The target is a methyltransferase family protein from Alphaproteobacteria.

Target sequence: MSGFSADWLALREPFDLKARNAEVETAFENALPAGEVTVLDLASGAGSTVAALDQRLRAGGRSSLSWILTDNDAGLLGHAKDRYANVGTTRVSVRQADLALELERLPFSDVDAVTTSAFLDLVDHRFVERLAGCVIAHRQPFLASLSYDGRTQITPGHAYDTIVVEAVNRHQKTDKGFGAALGPDAADFAIGLFQSAGLTVIRGHSDWLIPPGAAAIQMELISGWRAAAGEMDLAADLLSAWFEDRMRLVGEARLSIRVGHIDFAVMPS

Starting nanobody, numbered sequentially along its chain: QVQLQESGGGLVQAGGSLRLSCAASGNISGLYYMGWYRQAPGKEREFVAAIFTDGITVYADSVKGRFTISRDNAKNTVYLQMNSLKPEDTAVYYCASSDGVYWGQGTQVTVSS

All structures and binding effects here are computed rather than measured, so they may be mistaken.

Problem: What happens when the starting nanobody takes Y32F/D99E, in CDR1 and CDR3?

Solution: Predicted binding is reduced, and the start remains the working design. F32 still rests against target S223 but, lacking a hydroxyl, loses the hydrogen bond to target E220. E99 gains a hydrogen bond to target S5, yet brings its negative charge close to target D7. Either cost could explain the result.

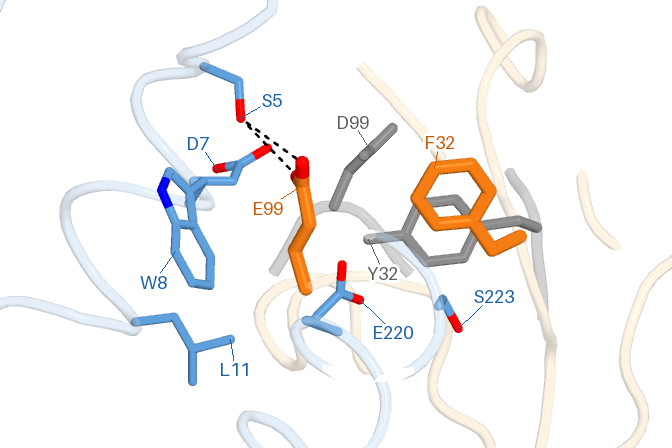
Y32F/D99E near target S5, D7, E220 and S223, with the old binder laid onto the new pose, old side chains gray, new ones orange and target residues blue. Each close-up shows one of several predicted models, with close polar atoms joined by dashes; the text follows the consensus of the predictions, so the two can differ.

Problem: How does A50Y/Y102A, in CDR2 and CDR3, fare?

Solution: Predicted affinity is much lower. Beforehand, A50 only grazes target M219, and Y102 only grazes target D7. The variant cannot be placed reliably, so crowding by the new tyrosine is only a guess.

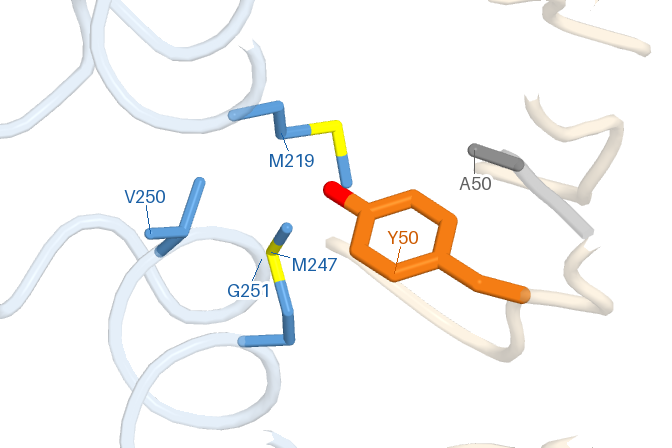
A50Y beside target M219, M247, V250 and G251.

Problem: What does Y33R/I56Y do in CDR1 and CDR2?

Solution: It is predicted to weaken binding greatly. Y33 lies against target M219 and hydrogen-bonds to E220, while I56 meets target F243 and E244. Arginine might seem a natural partner for glutamate, but no dependable pose emerges, and neither mutation can be blamed alone.

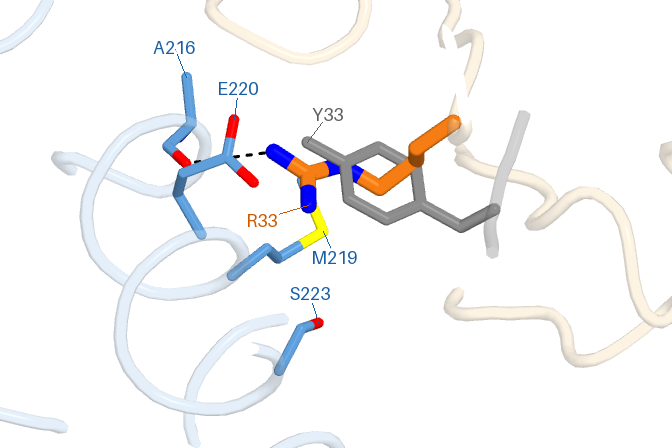
Y33R with target A216, M219, E220 and S223.

Problem: And I56V/D99F, in CDR2 and CDR3?

Solution: Predicted binding is improved, and both mutations enter the working design. The smaller V56 keeps the contacts with target F243 and E244. F99 retains the backbone hydrogen bond to target E220 and adds packing against D7, W8 and E220. Replacing a negative charge with a ring beside these acidic residues plausibly helps, though the round does not isolate it.

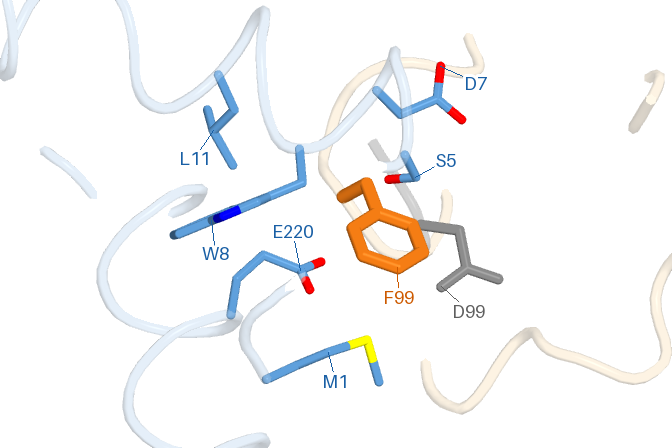
D99F among target D7, W8, L11 and E220, with the old binder laid onto the new pose.

Problem: What follows from Y32W/F52L, in CDR1 and CDR2?

Solution: Predicted affinity is far lower, and the bound arrangement becomes uncertain. Tryptophan removes the hydroxyl that bonds to target E220. Leucine replaces a ring that covers target M219, F243 and M247, and may fill that hydrophobic patch less well.

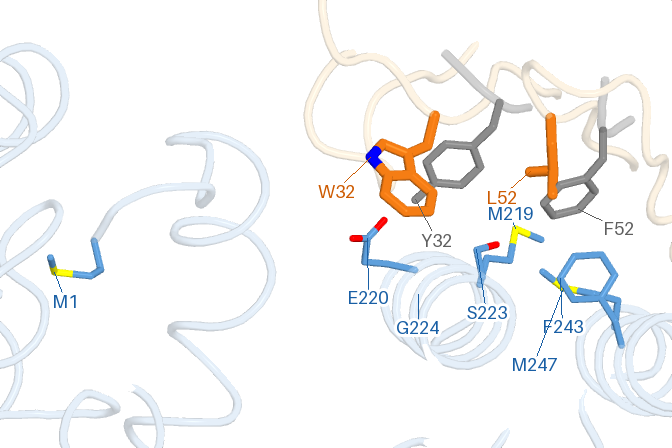
Y32W/F52L with target M219, E220, S223, F243 and M247.

Problem: How does CDR2 respond to D54Q/V56T?

Solution: Predicted binding is reduced. D54 forms a salt bridge with target R226, whereas neutral Q54 hardly reaches it. T56 keeps valine's contacts but brings a polar group near target F243, and binder Y33 loses its packing against target E220. The missing charge pair is a likely contributor.

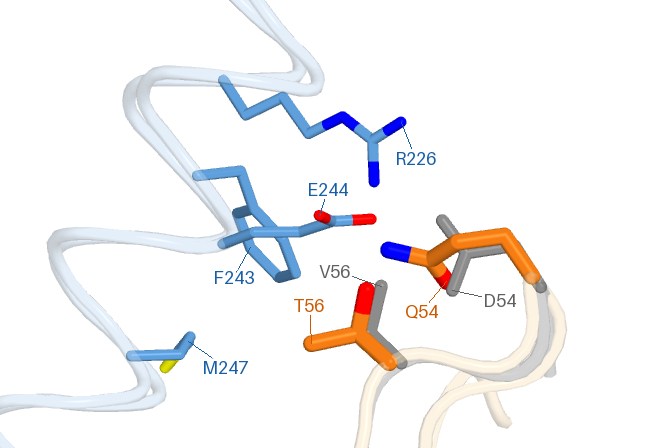
D54Q/V56T near target R226, F243, E244 and M247.

Problem: What about F52P/Y59D, also in CDR2?

Solution: This pair is predicted to weaken binding sharply, leaving no trustworthy pose. Proline takes the ring away from the target's hydrophobic patch and may distort the binder's backbone. Y59 only brushes target G251 and E252, but an aspartate there could repel the latter.

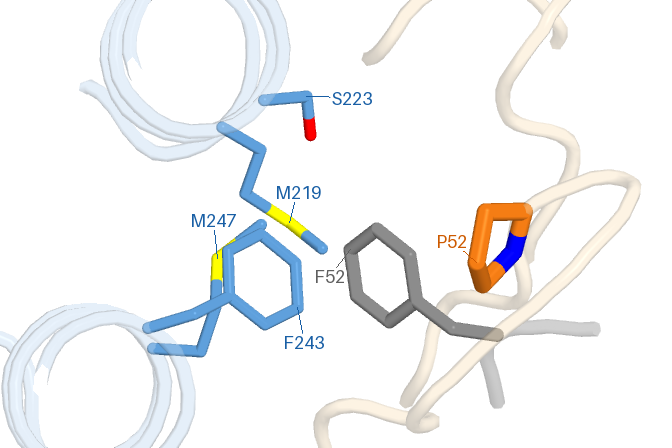
F52P beside target M219, S223, F243 and M247.

Problem: Where does V58W/V101I, in CDR2 and CDR3, lead?

Solution: Predicted affinity is much lower. V58 sits against target M247, and V101 against target D7. Both replacements are larger, tryptophan especially, so they may not fit, but the modelled complex is too uncertain to confirm a clash.

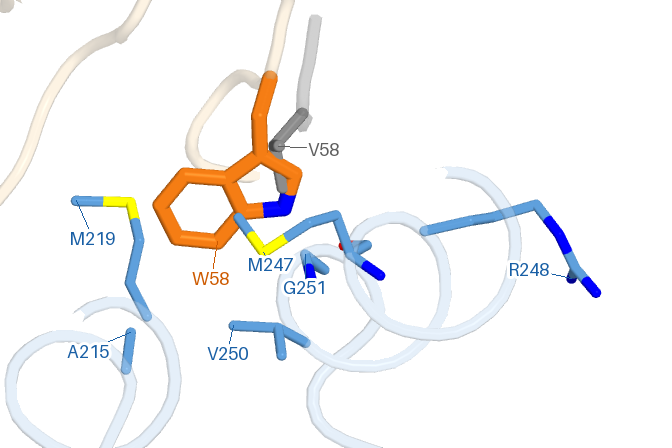
V58W with target M219, M247, R248 and G251.

Problem: What is the effect of Y33H/V101A, in CDR1 and CDR3?

Solution: Predicted binding is improved, and the working design takes both mutations. H33 keeps the contact with target M219 and the hydrogen bond to E220, although it no longer packs against that glutamate. A101 still touches target D7. Smaller residues appear to suffice, but the contacts do not explain the gain.

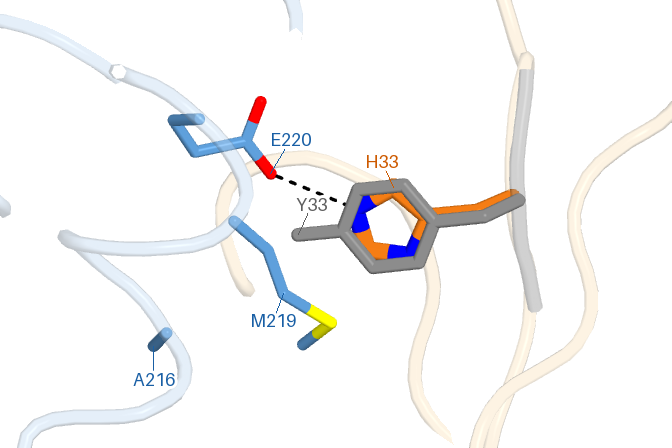
Y33H near target A216, M219 and E220.

Problem: How does D54E/G100L, in CDR2 and CDR3, compare?

Solution: Predicted affinity is higher, and this pair is carried forward. E54 preserves the salt bridge to target R226 with a longer side chain. G100 has no lasting contact, whereas L100 settles against target A216. The added nonpolar contact is an appealing explanation, though glutamate's reach may also matter.

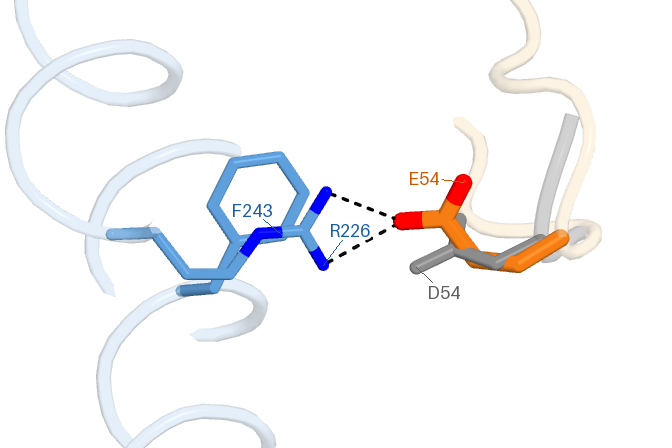
D54E with target R226 and F243.

Problem: What comes of H33T/L100V, in CDR1 and CDR3?

Solution: Predicted binding is greatly reduced, and the variant has no reliable placement. Both new side chains are shorter and branch close to the backbone. Threonine may fall short of target M219 and E220, which histidine reaches, and valine may likewise miss target A216.

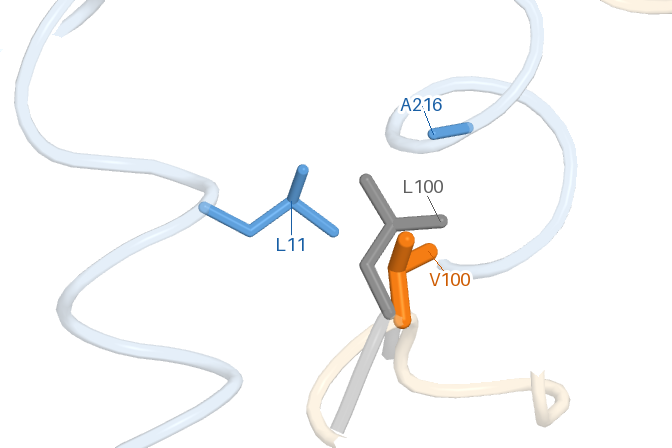
L100V near target L11 and A216, with the variant laid onto the earlier design's pose.

Problem: What does Y59N/F99L bring to CDR2 and CDR3?

Solution: Predicted binding is essentially unchanged, so the working design stays. N59, like the tyrosine, only skims target G251 and E252. L99 keeps the packing against target W8 and E220 and the backbone hydrogen bond, and also meets D7. Among other adjustments, binder Y32 trades packing on target S223 for E220, and binder D61 gains a backbone hydrogen bond to target G251. Position 99 seems not to require an aromatic ring.

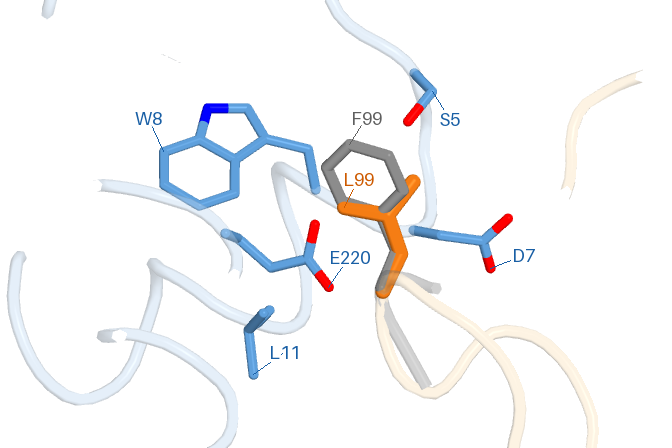
F99L among target D7, W8, L11 and E220.

Problem: How does a round with Y32E/V56I, in CDR1 and CDR2, turn out?

Solution: Predicted affinity is lower. E32 gives up the hydrogen bond to target E220 for one to S223 and a salt bridge with R226, while I56 adds contact with target M247. The pose shifts, so that binder R45 pairs with target D7 and binder V58 leaves target M247. The new interactions apparently fail to repay what is lost.

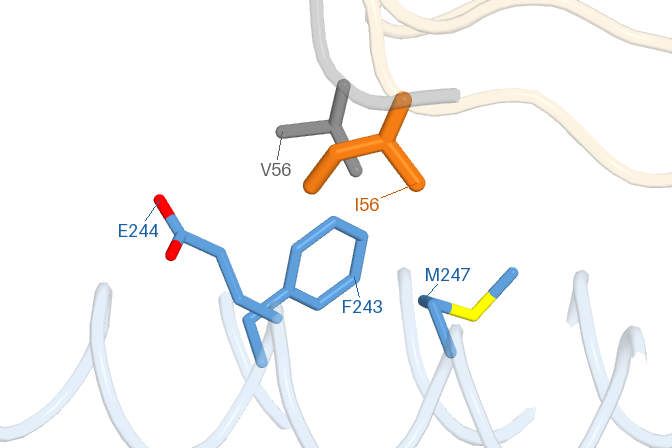
V56I beside target F243, E244 and M247.

Problem: What if the mutations are neighbours in CDR1, Y32E/H33F?

Solution: They are predicted to weaken binding severely. E32 again pairs with target R226, and F33 lies against target M219 and E220, but both CDR1 hydrogen bonds to E220 disappear. Binder L100 also moves from target A216 to L11. Covering a carboxylate while removing its partners is probably costly.

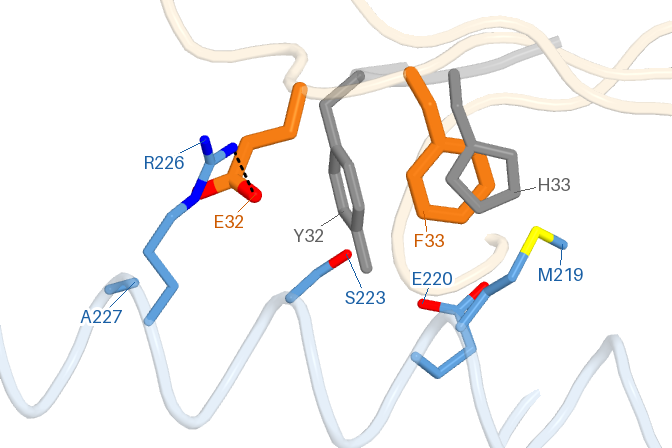
Y32E/H33F with target M219, E220, S223 and R226.

The best design overall carries Y33H/D54E/I56V/D99F/G100L/V101A, and its predicted affinity is far higher than that of the start.

Its sequence: QVQLQESGGGLVQAGGSLRLSCAASGNISGLYHMGWYRQAPGKEREFVAAIFTEGVTVYADSVKGRFTISRDNAKNTVYLQMNSLKPEDTAVYYCASSFLAYWGQGTQVTVSS

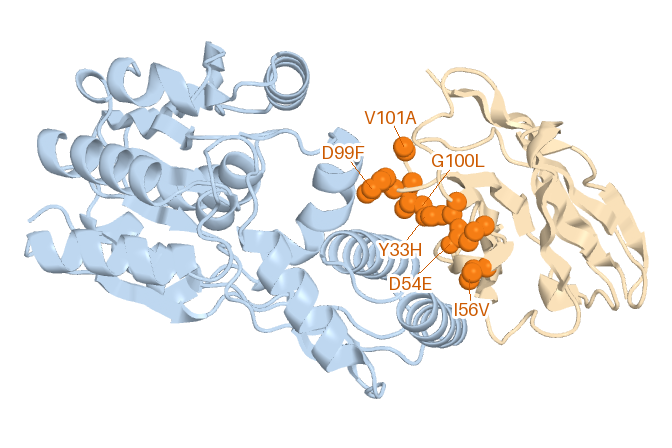
The whole final complex, with the target pale blue, the binder pale orange and side chains that differ from the start as orange spheres.

On this helical site, the predictions favor a binder that surrounds target E220 with hydrogen bonds, from the side chains of Y32 and H33 and the backbone of residue 99. They favor aromatic F52 and compact, nonpolar V56 and V58 over the target patch of M219, F243 and M247. Charge pairs flank that patch: an acid at binder position 54 meets target R226, and framework K64 meets target E252. In CDR3, they favor phenylalanine or leucine at 99 against target W8, leucine at 100 against target A216, and a small residue at 101.

Since every round pairs two mutations, single-position preferences remain inferences. With that caution, the predictions argue against removing the hydrogen bonds to target E220, placing an acid beside target D7, neutralizing binder position 54, losing the ring at 52, or putting bulky aromatics at 50, 56 or 58.